A phenylalanine on one of the target's helices is the landmark of this site, with glutamates on either side and the end of the chain lying nearby. The target is a rhodanese domain-containing protein from Rubritalea, and the binder is a 66-residue minibinder. All the structures and binding effects here are predicted by computation, and none has been measured.

Target sequence: MKTISVISILIGGAVTSSCTSSLSELDKSDAESSATQVKEKQVAESAGAEKETAAPVVVSELPIEKVFELQQTGSILLIDTRSPIFYKLGHIDGAYSLPLKSFDKNFESSRSTLDAAVTKGKKIVIYCQSEKCPDSLKMARSLAKSGYKVSVFKGGWELWKMSGL

Starting binder: DEQIIPVLRRALEVGEKARRRPAKSRRNIRVFLMRFYEKYRESKNPELRRLAEELRRYVEELERSQ

That phenylalanine is F68, and the binder initially surrounds it with V7 and R10 from helix 1 and F32 and F36 from helix 2. Beside it are the target's charged E65, K66 and E69. The binder's loop and the start of helix 2 meet the target's C-terminal stretch, L159 to L165. Each step mutates the running best, at first the starting binder.

Step 1 combines K24→P, F32→Y and Y40→M in helix 2. K24 grazes target M162, F32 lies against E65, F68 and L165, and Y40 hydrogen-bonds to E69. The variant is predicted to bind far more weakly and has no reliable pose. A hydroxyl in a greasy contact or a lost hydrogen bond could be responsible, but the effects are not separated.

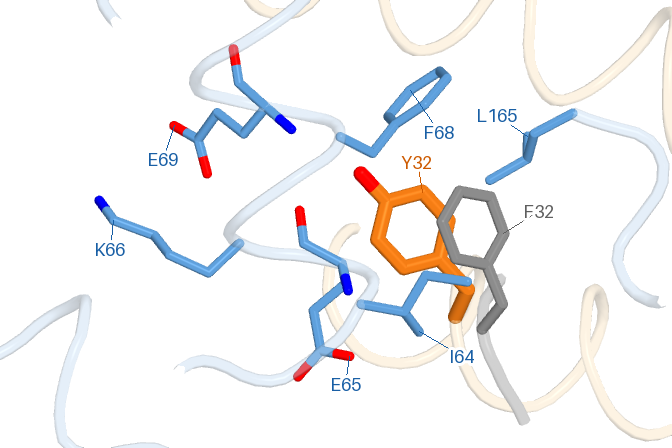
F32→Y laid onto the earlier pose near target E65, F68 and L165, with the old side chain gray, the new one orange and target residues blue. In every panel, a dashed line is a polar contact in that particular model; the text goes by what most predictions agree on, which may be fewer bonds.

Step 2 makes A11→R in helix 1, where the alanine just reaches target F68. The modelled interface deteriorates sharply, leaving the binder's placement uncertain. There is probably too little room here for a long, charged side chain.

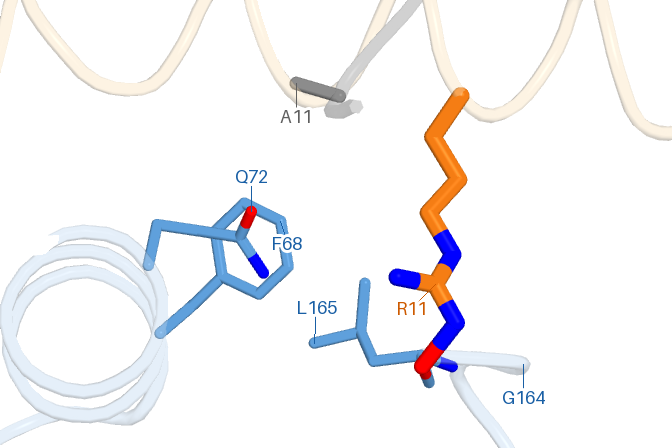
A11→R with target F68, Q72, G164 and L165.

Step 3 tries R21→V, N28→W and K39→Y. From the loop, R21 hydrogen-bonds to the backbone of target K161 and M162. In helix 2, N28 brushes target L159, M162 and S163, while K39 forms a salt bridge with E69. Together the mutations are predicted to destabilize the complex greatly, and no dependable pose emerges. Lost polar contacts and tryptophan's bulk are both plausible causes.

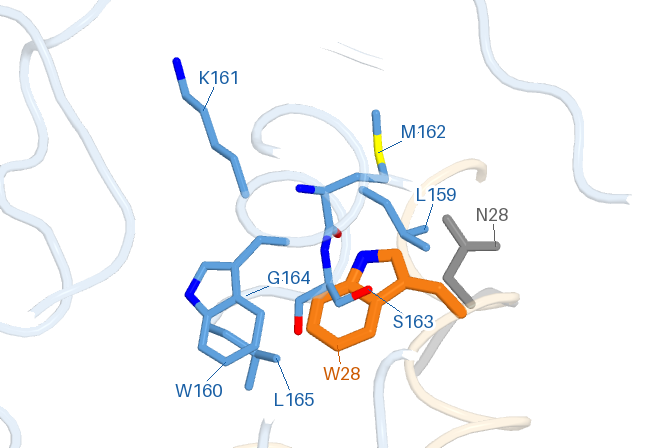
N28→W laid onto the earlier pose, with target L159 through L165.

Step 4 takes K24→P alone, changing the residue that grazes target M162. Predicted binding is essentially unchanged, and the mutation is not kept. Proline makes the same light contact, probably tolerated because it sits in the first turn of the helix. That points to F32→Y, Y40→M or both as the trouble in step 1.

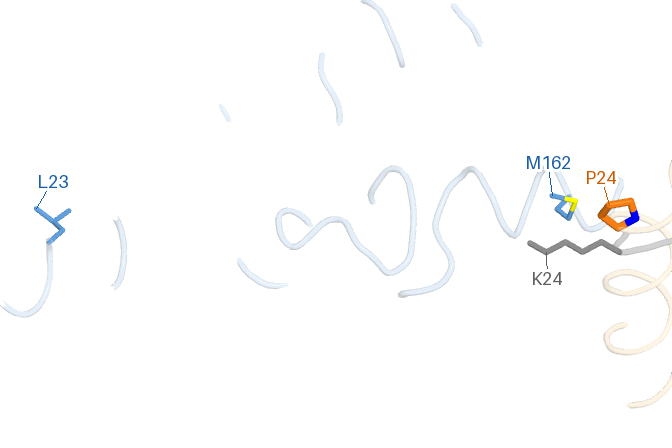
K24→P with target L23 and M162.

Step 5 brings V7→I, N28→T and K39→F. V7 rests on target F68, E69 and Q72, N28 skims the C-terminal stretch, and K39 pairs with target E69. Much weaker binding is predicted, without a trustworthy pose. Isoleucine may crowd F68, or phenylalanine may suit the charged patch poorly, but there are no contacts to check.

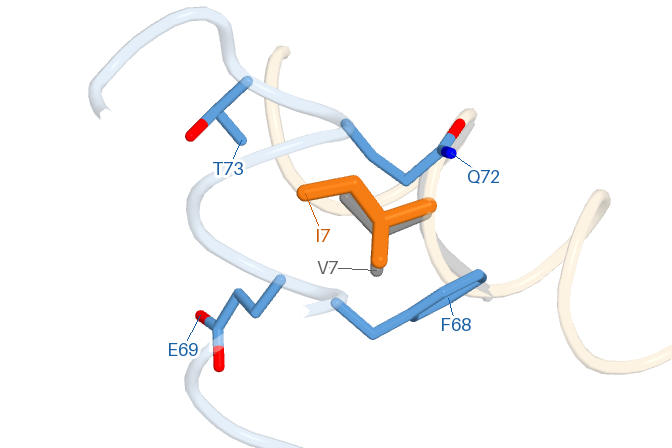
V7→I laid onto the earlier pose, with target F68, E69, Q72 and T73.

Step 6 makes Q3→M, V14→L and F36→I. Q3 lightly touches target T73, V14 sits against L165, and F36 covers E65, F68 and E69. The modelled interface deteriorates severely, and the binder cannot be placed with confidence. A β-branched residue might cover F68 less well than the ring, though any of the three could contribute.

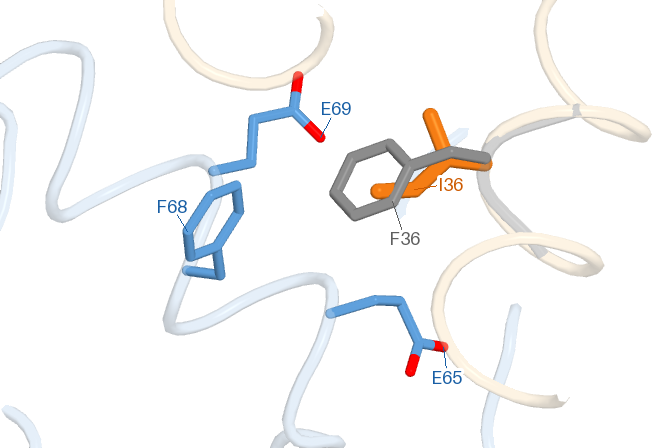
F36→I laid onto the earlier pose, with target E65, F68 and E69.

Step 7 pairs R21→Q with K24→E. R21 holds the backbone of target K161 and M162 and leans on G164, while K24 is at the edge of M162. This variant is predicted to bind more weakly. Neither new residue keeps a steady contact, and glutamine likely lacks the reach to replace arginine's hydrogen bonds.

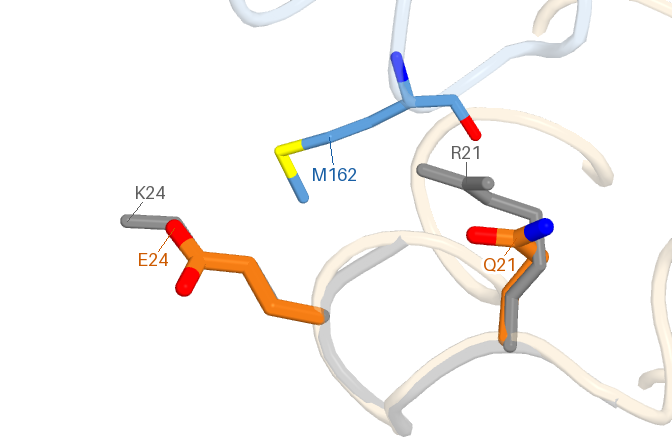
R21→Q and K24→E near target M162, with the old binder laid onto the new pose.

Step 8 is I29→T, at a helix 2 position resting on target S163. The mutation is predicted to stabilize the complex, and this becomes the running best. T29 hydrogen-bonds to the S163 backbone, which suggests that a small hydroxyl suits this spot better than pure hydrocarbon. Binder K24 and N28 also settle against target M162, and N28 against S163. In exchange, binder R21 and S25 lose their packing on G164 and M162, respectively, while keeping their hydrogen bonds.

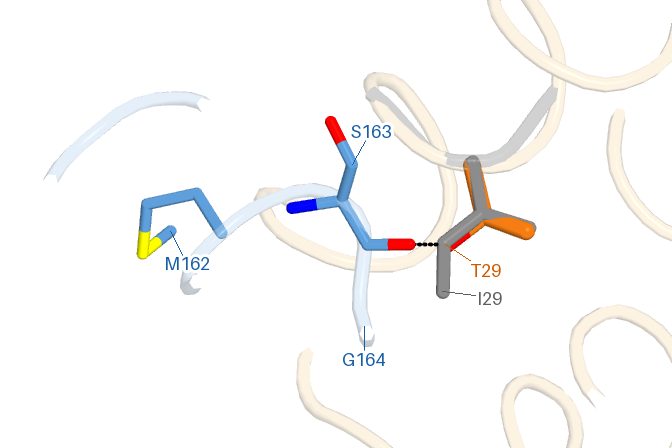
I29→T with target M162, S163 and G164, the old binder laid onto the new pose.

Step 9 makes A23→R and N28→Y in helix 2. A23 has no consistent partner, and N28 now lies against target M162 and S163. Tighter binding is predicted, so both mutations carry forward with T29. Y28 keeps those contacts and extends to target L159, while R23 stays off the target. The ring's wider coverage of a hydrophobic patch is the likelier cause, although it is not tested alone.

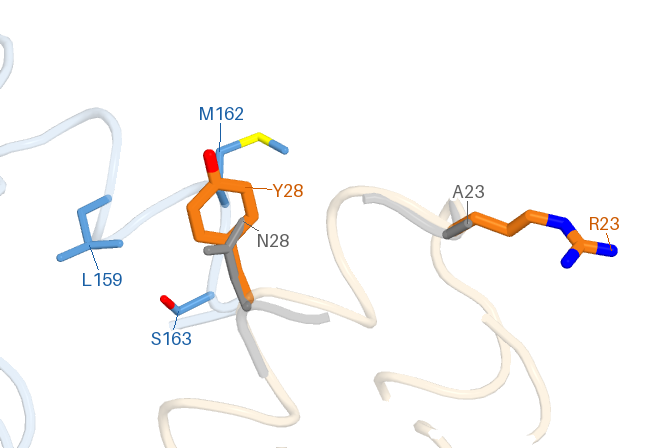
N28→Y and A23→R with target L159, M162 and S163.

Step 10 combines P6→G, F36→L and K39→E. P6, in helix 1, makes no steady contact, and F36 lies on target E65 and F68. K39 pairs with target E69 but sits near the like charge of K66. The modelled interface improves, and all three join the running best. L36 touches E65, F68 and E69, while binder V7 loses target Q72. E39 bridges to K66 but now sits near E69, so there is still an attraction and a repulsion. The contacts do not show which mutation brings the gain.

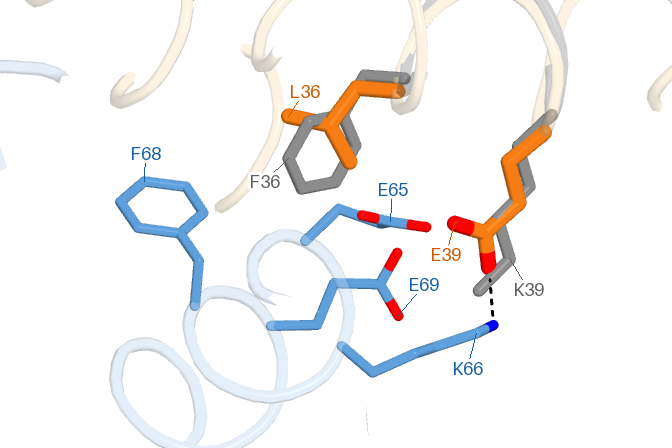
F36→L and K39→E with target E65, K66, F68 and E69.

Step 11 tries Q3→F, V14→L and R35→K, whose current residues touch target T73, L165 and E65, respectively. The result is predicted to bind far more weakly. Yet all those contacts persist, and L14 adds target F68, so the contacts do not explain the drop. V14→L also appears in step 6, making crowding near F68 a reasonable suspicion.

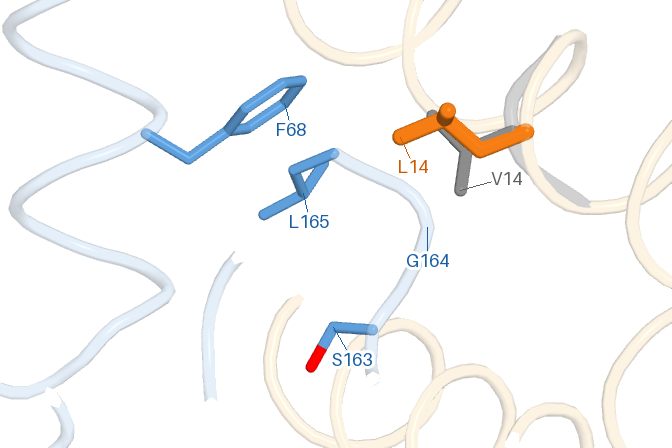
V14→L with target F68, S163, G164 and L165.

Step 12 makes A11→Y and R35→A. A11 is barely in reach of target F68, and R35 lies along E65. The pair is predicted to destabilize the complex badly, and no reliable pose remains. Given step 2, bulk at position 11 is the main suspect.

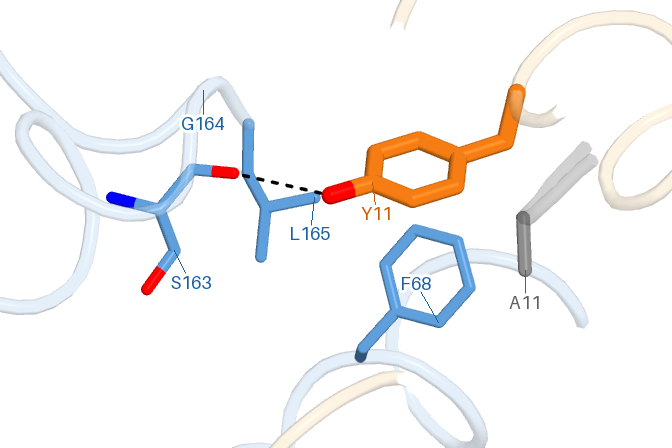
A11→Y with target F68, S163, G164 and L165.

Step 13 is Q3→L, near the start of helix 1, where glutamine rests on target T73. The modelled interface holds about level, and the running best keeps Q3. Leucine only brushes T73, suggesting that this peripheral contact contributes little.

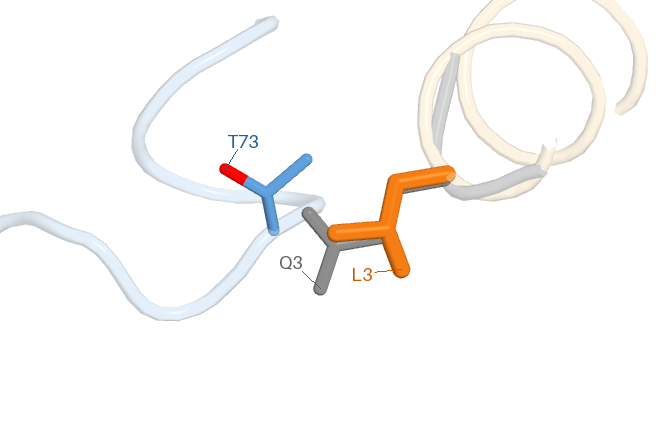
Q3→L with target T73.

Step 14 pairs Y28→H with Y40→L. Y28 covers target L159, M162 and S163, and Y40 both touches and hydrogen-bonds to E69. Predicted binding weakens greatly. H28 retains the same partners, whereas L40 loses steady contact with the target. Losing the hold on E69 is the more evident explanation, though the smaller, more polar histidine may cost something too.

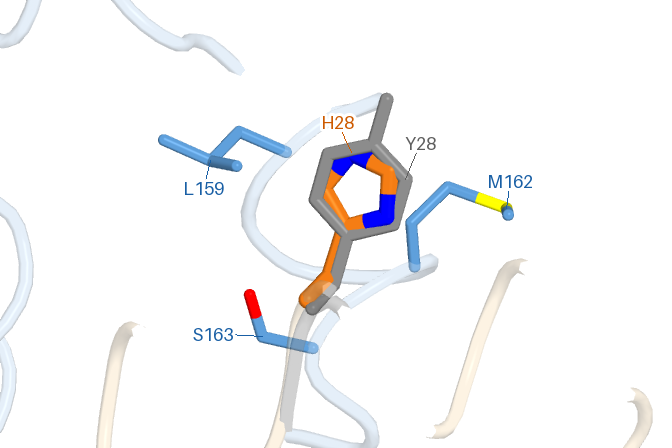
Y28→H with target L159, M162 and S163.

Step 15 changes three charges through K24→E, R35→S and E39→R. K24 touches target M162, R35 touches E65, and E39 bridges to K66 while lying near E69. The variant is predicted to bind about as tightly as the running best, which stays in place. E24 and S35 keep their partners. R39 loses both the salt bridge and the repulsion from E69, and sits near the positive K66. Unless the effects cancel, charge at these positions seems to matter little.

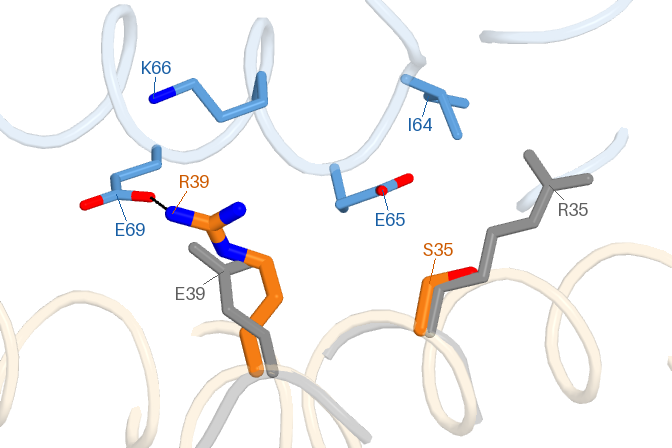
E39→R and R35→S with target I64, E65, K66 and E69.

Step 16 combines V7→Q and Y28→L. V7 sits on target F68 and E69, and Y28 on L159, M162 and S163. The modelled interface deteriorates greatly, and the binder adopts a different pose. L28 moves to target I64, E65, F68 and L165, while binder Q7 meets the target's own I7. Weakening both patches at once may leave too little to hold the original arrangement.

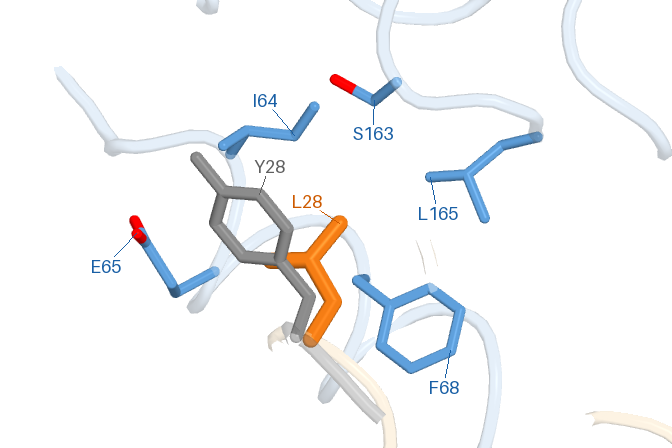
Y28→L with target I64, E65, F68 and L165, the old binder laid onto the new pose.

Step 17 isolates R21→V, replacing the loop residue that bonds to the backbone of target K161 and M162. This is predicted to destabilize the complex. V21 finds no steady partner, and target M162 also loses its contact with binder K24 and its hydrogen bond with S25. The arginine appears to hold this whole corner in place, consistent with step 7.

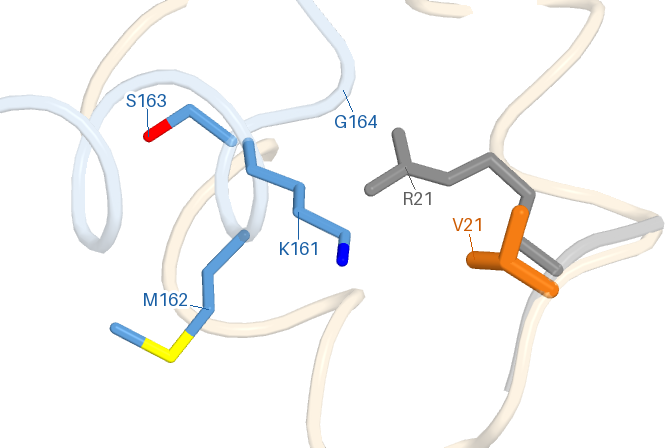
R21→V with target K161, M162, S163 and G164.

Step 18 makes A11→I, at the alanine that grazes target F68. The variant is predicted to bind much more weakly, with no dependable placement. Charged, aromatic and aliphatic replacements have now fared alike, the tyrosine alongside another mutation, so size is the likely problem.

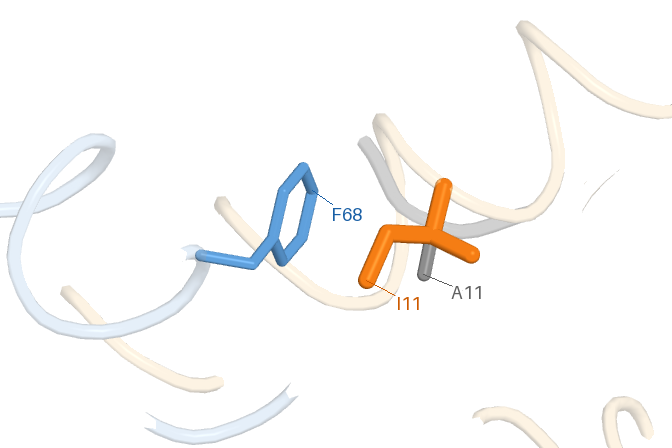
A11→I laid onto the earlier pose, with target F68.

The best design overall is the one from step 10, carrying P6→G, A23→R, N28→Y, I29→T, F36→L and K39→E. It is predicted to bind far more tightly than the starting binder, and its interface is modelled with confidence.

Final binder: DEQIIGVLRRALEVGEKARRRPRKSRRYTRVFLMRLYEEYRESKNPELRRLAEELRRYVEELERSQ

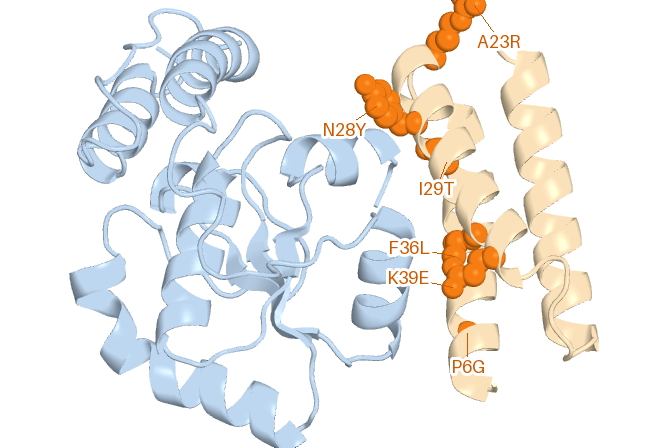
The whole final complex, with the target pale blue, the binder pale orange and side chains that differ from the start as orange spheres.

For this target, the predictions favor a close-fitting hydrophobic cluster around F68 and L165, built from binder V7, V14, F32 and L36, with a small alanine at 11. Beside that cluster they favor tyrosine at 40, which hydrogen-bonds to target E69, although it is only ever replaced alongside other mutations. Along the target's C-terminal stretch they favor side chains that bond to backbone: a long arginine at 21 for K161 and M162, serine at 25 for M162, and threonine at 29 for S163. Tyrosine at 28 appears to complement these by covering target L159 and M162.

Binder positions 3, 24, 35 and 39 look more permissive, since each accepts a substitution with little predicted change. The clearest things to avoid are enlarging A11 and shortening R21. Changes at 7, 14, 32 and 40 also call for caution, because every combination that includes one is predicted to bind far more weakly.